Interviewer: The target is a DUF6916 family protein from Caulobacter, possibly a single domain of it: MTKLLMREDFEPHIGKQFRFVGAEFSLPLDRIEGSGEQPPGYARPPFVLIFRGPKPGPVLPGGIYDVEVETGETFWIHVSPIQTMAADRQEYQSVMA

The starting binder is a nanobody, numbered sequentially along its chain: DVQLVESGGGSVQAGGSLRLSCAASGKTSNIVEMGWFRQAPGKEREGVAAGNRVTGETYYADSVKGRFTVSLDNAENTVYLQMNSLKPEDTALYYCAARDPFRQYRDGSGGFVYWGQGTQVTVSS

Structure prediction before any mutation:
């Protein structure tokens, strides 16, 4: 079990490449979604990381990955591909509820 | 939960215009994207246009770029689709949809999870 990740751990890394160790994927963090409100029973305000990948092209399978930001920071996160309306990219989410 | 209600569909001649509206009600604070899909008889449902409430970015299917404009009114939890220069191939049932990434859906297919009942658009030649 990893430490409780916070939105602030990722905000400096919007736009940076995240290398998905073992999967031969490097994807930029596109944006962070979430209202900032902390519902009752949550340990943190929930947020979602959104990564972009190429389309067409290989799709990173859903799973748990060690990731390394291009600046050296590392995290252990679950990601999964999601359907998006954008025709020119694949998107992936990591839900931090 | 969230309820989506579409309006604005109808019949129009080719070259005409229609404006669709979709209002969301209920627990809307976690909705991050709203958009429009369509399905013609015998075809798979396809994405048409969407707007992201976080970034303000809008997205369009290639077949509608330059003719359709999606817009969001975040204060009213409403998405609009302005459809200009309509063609017979635009005939379809148009669905409003919304994405809530925090809805409890363990399998990781986050996507659009709330759907309206659809509003028919018919374009005659």
């Amino acid at each position: 079990m990893t430490k409780l990740l916070m939105r602030e751990d990722f905000e400096p890394h919007i736009g940076k490449q995240f290398r998905f160790v073992g999967a031969e994927f490097s994807l930029p963090l596109d944006r962070i979604e979430g209202s900032g409100e902390q519902p009752p029973g949550y340990a943190r305000p929930p947020f979602v990381l959104i990564f972009r990948g190429p389309k067409p092209g290989p799709v990173l399978p859903g799973g748990i990955y060690d990731v390394e930001v291009e600046t050296g920071e590392t995290f252990w996160i679950h990601v999964s591909p999601i359907q998006t309306m954008a025709a020119d990219r694949q998107e992936y989410q990591s839900v931090m509820a | 939960d969230v309820q989506l209600v579409e309006s604005g569909g109808g019949s129009v001649q080719a070259g005409g215009s229609l404006r669709l509206s979709c209002a969301a009600s209920g627990k809307t604070s976690n909705i991050v994207e709203m958009g429009w899909f369509r399905q013609a008889p015998g075809k798979e449902r396809e994405g048409v246009a969407a707007g992201n409430r976080v970034t303000g970015e809008t997205y369009y299917a290639d077949s509608v770029k330059g003719r359709f404009t999606v817009s969001l009114d975040n204060a009213e939890n409403t998405v609009y689709l302005q459809m200009n220069s309509l063609k017979p191939e635009d005939t379809a049932l148009y669905y409003c949809a919304a994405r809530d990434p925090f809805r409890q859906y363990r399998d990781g297919s986050g996507g659009f999870v709330y759907w309206g009942q659809g509003t028919q658009v018919t374009v005659s030649s």

Designer: All structures and binding outcomes here are computed, and none has been checked by experiment.

Interviewer: What does swapping R to F at position 99, in the binder's CDR3, do?

Designer: It is predicted to diminish binding. R99 forms a salt bridge with target E33, despite lying near the positively charged target R31. With phenylalanine, no reliable pose emerges, probably because the ring cannot replace that charge pairing. The starting design remains the running best.

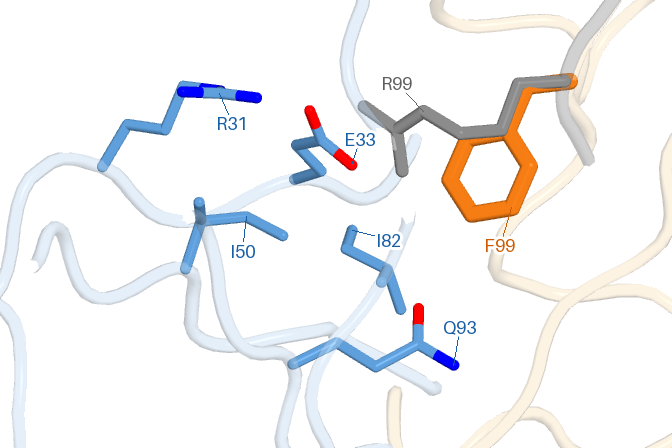
R to F at position 99, overlaid on the earlier pose near target R31 and E33, with the old side chain gray, the new one orange and target residues blue. These views use one predicted model apiece and draw its polar contacts as dashes; the discussion ignores those that don't recur across predictions.

Interviewer: And P to Y at position 101, in the same loop?

Designer: The modelled interaction gets weaker. P101 rests against target V48, whereas the tyrosine variant has no dependable placement. Proline's compact, rigid ring may both fit this spot and shape the loop.

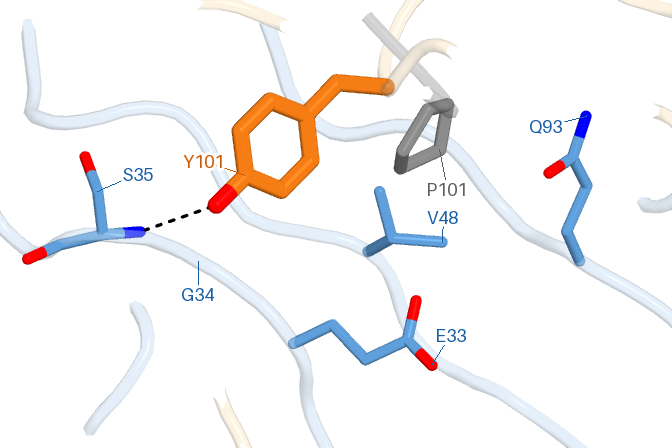
P to Y at position 101, with target E33, V48 and Q93.

Interviewer: What about F to R at position 112, also in CDR3?

Designer: That is predicted to be harmful. F112 has no consistent target contact, yet arginine leaves the docking uncertain. The contacts don't explain this, though a charge may be unwelcome here.

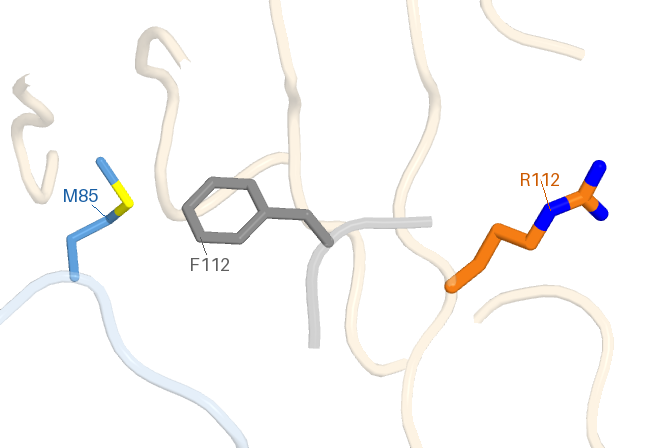
F to R at position 112, overlaid on the earlier pose beside target M85.

Interviewer: How does G to A at CDR3 position 108 fare?

Designer: It is predicted to be neutral. Neither residue holds a contact with the target. Binder Y105 gains packing against target V95, but without an overall benefit, so the swap is not kept.

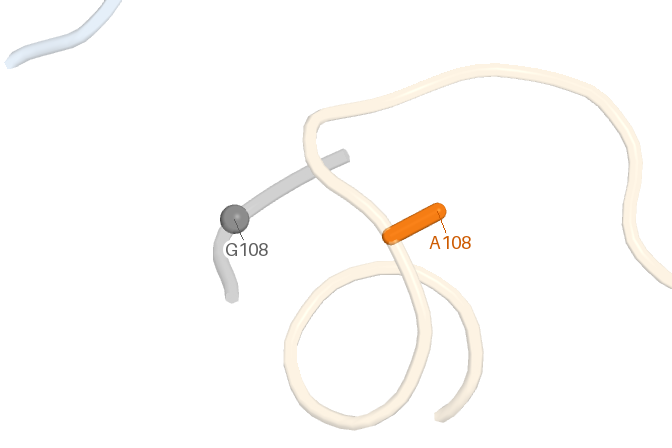
G to A at position 108, with the old binder overlaid on the new pose and no target residue close enough to draw.

Interviewer: In CDR2, what happens with A to K at position 50?

Designer: The swap is predicted to be deleterious. A50 lies against target M85, and with lysine the binder finds no convincing pose. A long, charged side chain probably suits this nonpolar contact poorly.

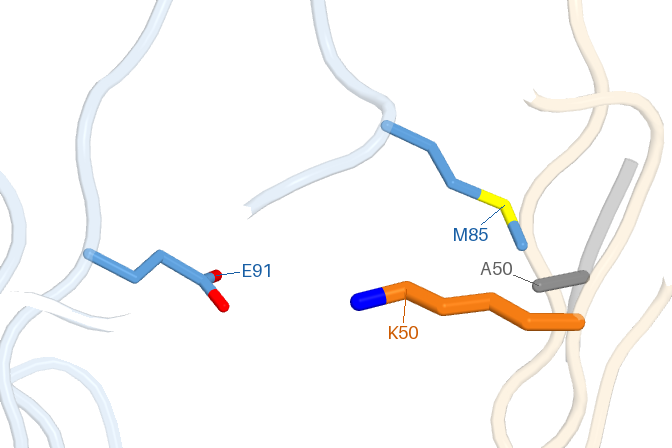
A to K at position 50, with target M85 and E91.

Interviewer: And T to V at position 55, also in CDR2?

Designer: It is predicted to be harmless. Threonine only grazes target R31, while the similarly sized, nonpolar valine packs against it. The closer contact brings no advantage, and the running best is unchanged.

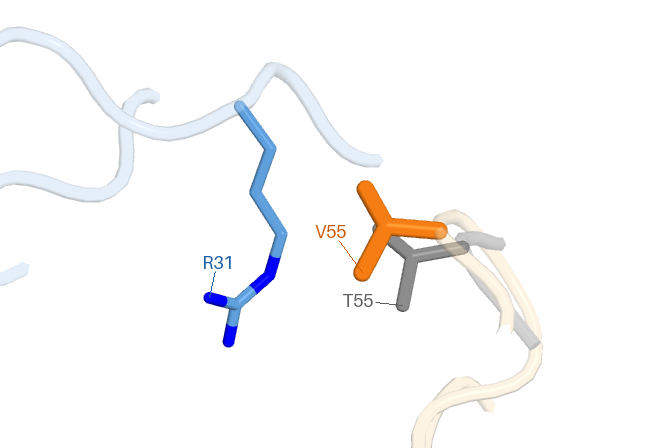
T to V at position 55, beside target R31.

Interviewer: What comes of S to V at position 29, in CDR1?

Designer: This is predicted to boost binding, and the variant becomes the running best. Serine brushes target S35, and valine brushes both S35 and E37. Farther away, binder G110 gains backbone-to-backbone hydrogen bonds with target P81 and Q83. The benefit may therefore be indirect, through how the loops settle.

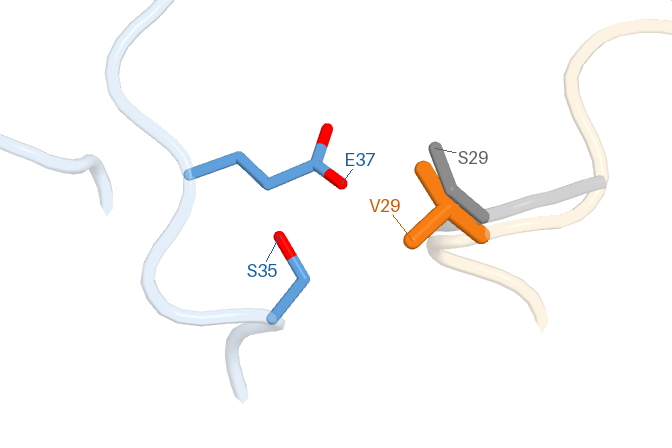
S to V at position 29, with target S35 and E37.

Interviewer: On that background, what about F to I at position 112?

Designer: The modelled interaction gets much stronger, making this the new running best. Phenylalanine only skims target Q83, whereas isoleucine packs against target M85. The binder's own E33 also gains packing on M85 and a hydrogen bond to its backbone. That apparently outweighs losing both G110 hydrogen bonds and bringing binder E33 near the similarly charged target E91. A branched, nonpolar side chain seems to fit beside the methionine better than a flat ring.

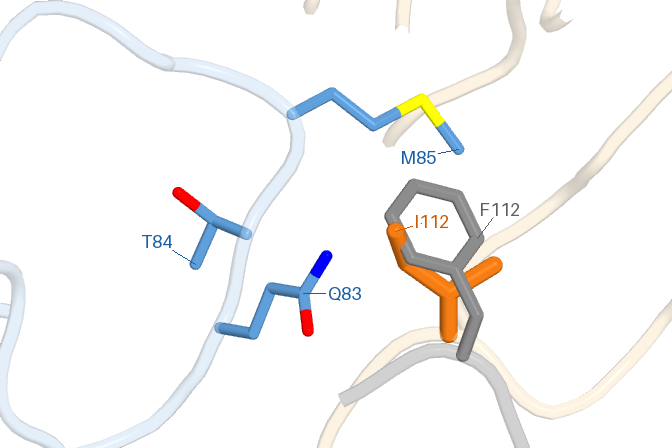
F to I at position 112, with target Q83, T84 and M85.

Interviewer: What does N to T at position 30, in CDR1, do?

Designer: It is predicted to diminish binding, so asparagine stays. N30 lightly touches target S35, and threonine has no lasting contact. So small a loss hardly explains the result.

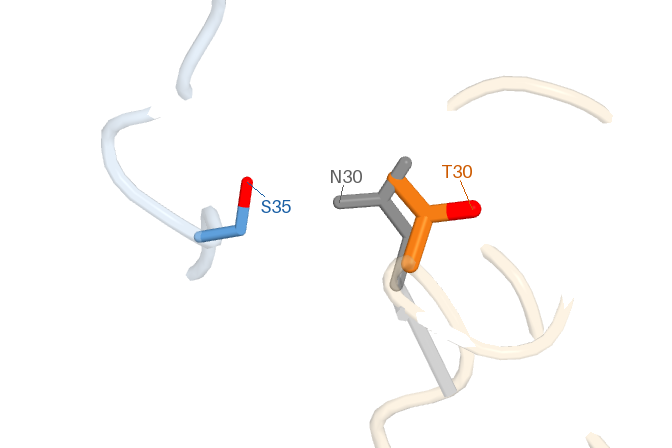
N to T at position 30, beside target S35.

Interviewer: And E to K at position 57, in CDR2?

Designer: That is predicted to be very harmful. E57 makes a salt bridge with target R89, although the negative target D30 is also close. The lysine variant cannot be placed reliably, most likely because reversing the charge turns attraction to R89 into repulsion.

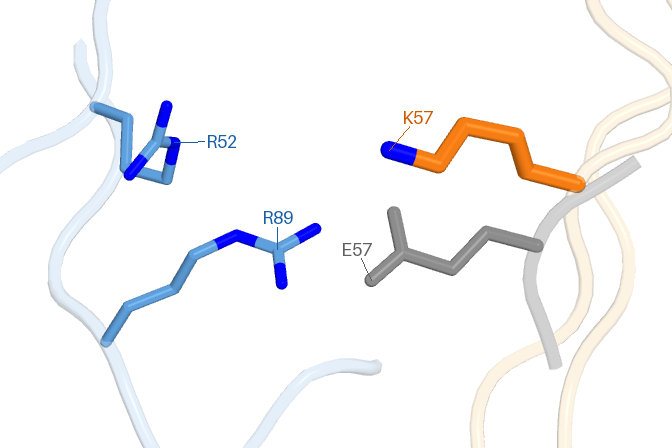
E to K at position 57, with target R52 and R89.

Interviewer: How about N to D at binder position 30?

Designer: It is predicted to be beneficial and joins the running best. Aspartate touches target S35 just as lightly as asparagine does. The gains appear in CDR3: binder Q104 and G110 hydrogen-bond to the backbone of target Q83, and binder Y105 packs against target V95. Aspartate keeps asparagine's shape while adding a charge, but the local contacts don't show why that helps.

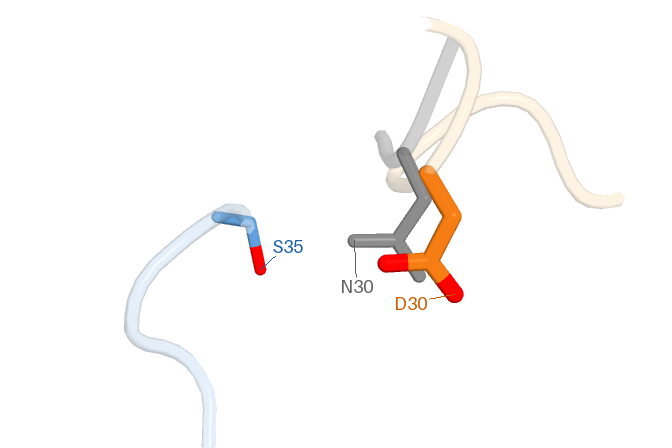
N to D at position 30, beside target S35.

Interviewer: What happens with I to G at position 112?

Designer: The modelled interaction gets much weaker. In the running best, I112 packs against target Q83 and M85. Glycine holds neither contact, and the hydrogen bonds from binder Q104 and G110 to Q83 disappear too. Isoleucine probably braces this stretch of loop as well as covering the methionine.

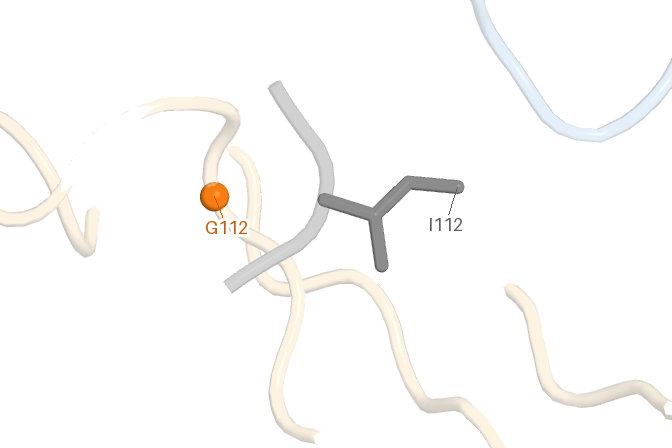
I to G at position 112, with the old binder overlaid on the new pose and no target residue close enough to draw.

Interviewer: And next door, G to S at position 111?

Designer: That is predicted to be neutral. Both residues make only glancing contact with target Q83. There seems to be room for a small side chain but no reward, so glycine stays.

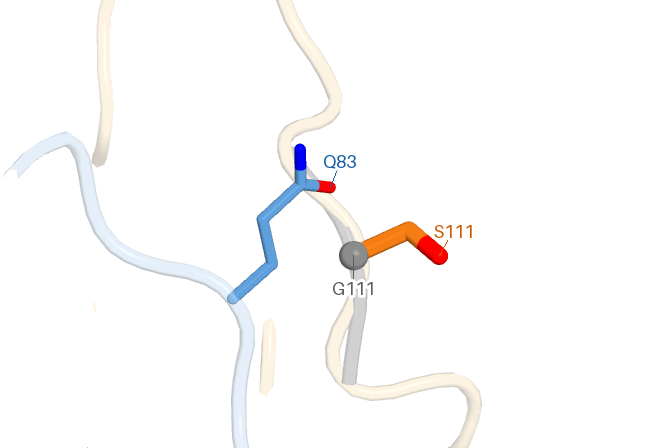
G to S at position 111, beside target Q83.

Interviewer: What about F to I at position 102, in CDR3?

Designer: It is predicted to diminish binding sharply. F102 packs into a largely nonpolar patch formed by target G34, P46, F47, V48 and V95. Isoleucine merely grazes P46, V48 and V95. Being hydrophobic is apparently not enough here, where the broad ring reaches more of the surface.

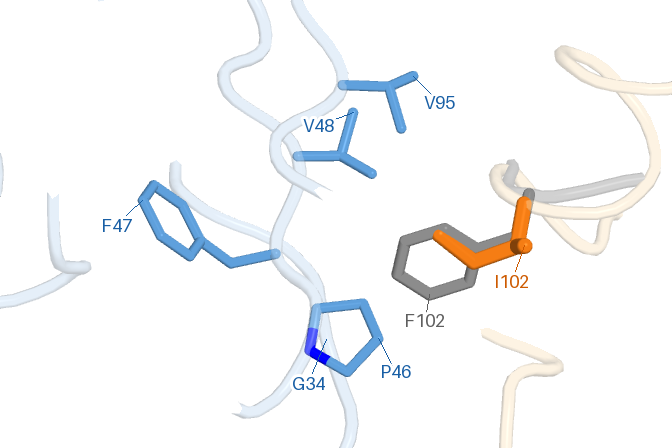
F to I at position 102, with target G34, P46, F47, V48 and V95.

Interviewer: How does Y to R at CDR2 position 59 turn out?

Designer: The swap is predicted to be strongly deleterious. Y59 lies against target M85 and A86, and with arginine no trustworthy pose is found. The swap removes an aromatic surface and probably puts positive charge too near target R89.

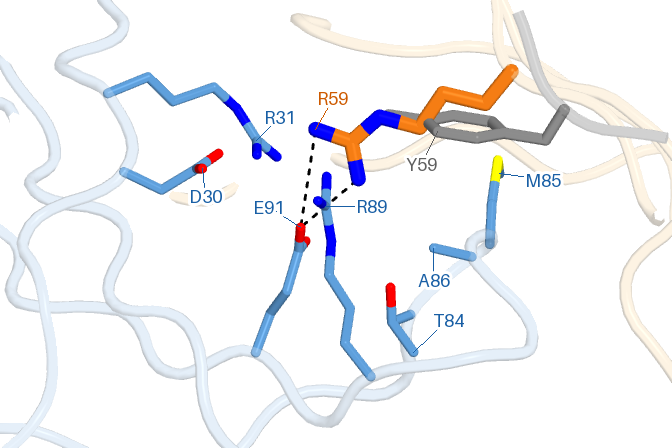
Y to R at position 59, with target M85, A86 and R89.

Interviewer: And R to Y at position 99?

Designer: This is predicted to be very harmful. R99 now packs against target T84 besides pairing with target E33, and tyrosine leaves the binding mode unresolved. Both aromatic replacements fare poorly, which suggests that the salt bridge is worth more than relief from the nearby charge of target R31.

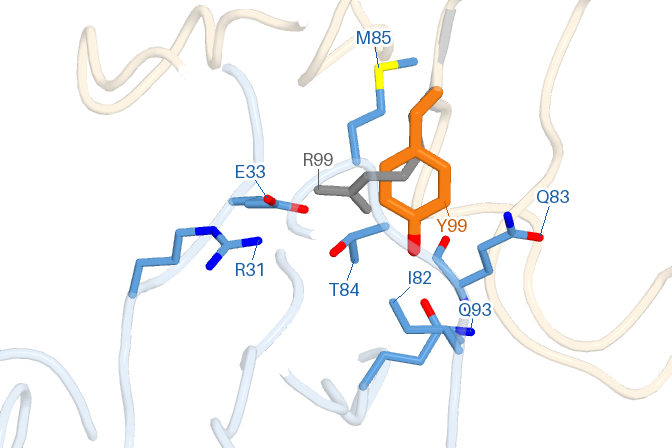
R to Y at position 99, overlaid on the earlier pose with target R31, E33 and T84.

Interviewer: What does G to Y at position 35, in the binder's CDR1, do?

Designer: The modelled interaction gets far weaker. Glycine just touches target M85, while tyrosine packs against it. However, the binder shifts: its E33 loses both its hydrogen bond and its packing with M85, and its framework F37 loses packing there too. The ring seems to crowd the methionine away from its other partners.

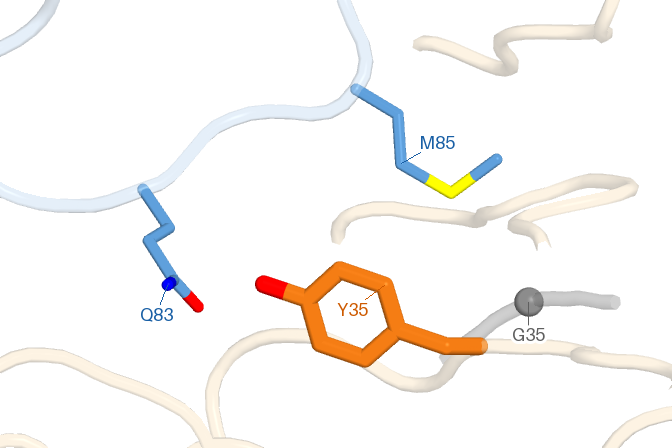
G to Y at position 35, with target Q83 and M85.

Interviewer: Which design is best overall?

Designer: The one with S to V at position 29, N to D at position 30 and F to I at position 112. It is predicted to bind far better than the start, with a confidently modelled interface.

Its sequence is: DVQLVESGGGSVQAGGSLRLSCAASGKTVDIVEMGWFRQAPGKEREGVAAGNRVTGETYYADSVKGRFTVSLDNAENTVYLQMNSLKPEDTALYYCAARDPFRQYRDGSGGIVYWGQGTQVTVSS

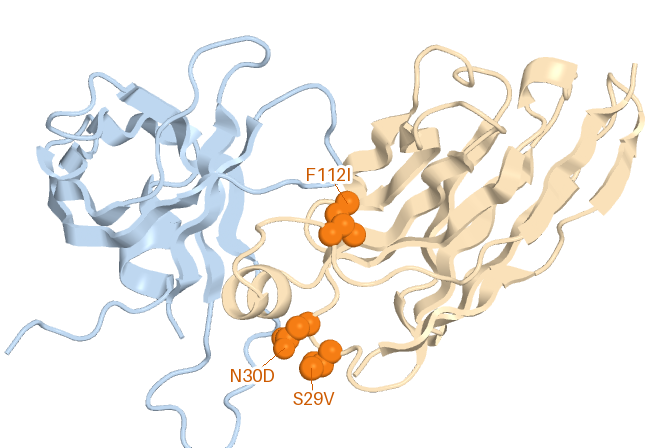
The final complex, with the target pale blue, the binder pale orange and the side chains that differ from the start as orange spheres.

Interviewer: So what does this target want from a binder?

Designer: The predictions favor a snug enclosure for target M85, built from binder E33, F37, A50, Y59 and I112, with small residues at 35 and 50, an aromatic at 59 and a branched aliphatic at 112. The target patch around V48 favors phenylalanine at binder position 102, with proline at 101. Two charge pairs complete the core: binder R99 with target E33, and binder E57 with target R89.

Binder Q104 and G110 add hydrogen bonds to the backbone of target Q83, and valine at 29 and aspartate at 30 seem to help indirectly. The small swaps at binder positions 55, 108 and 111 make little predicted difference. The predictions argue against breaking either salt bridge, shrinking the side chain at 102, stripping it from 112, or crowding target M85 with extra bulk or positive charge.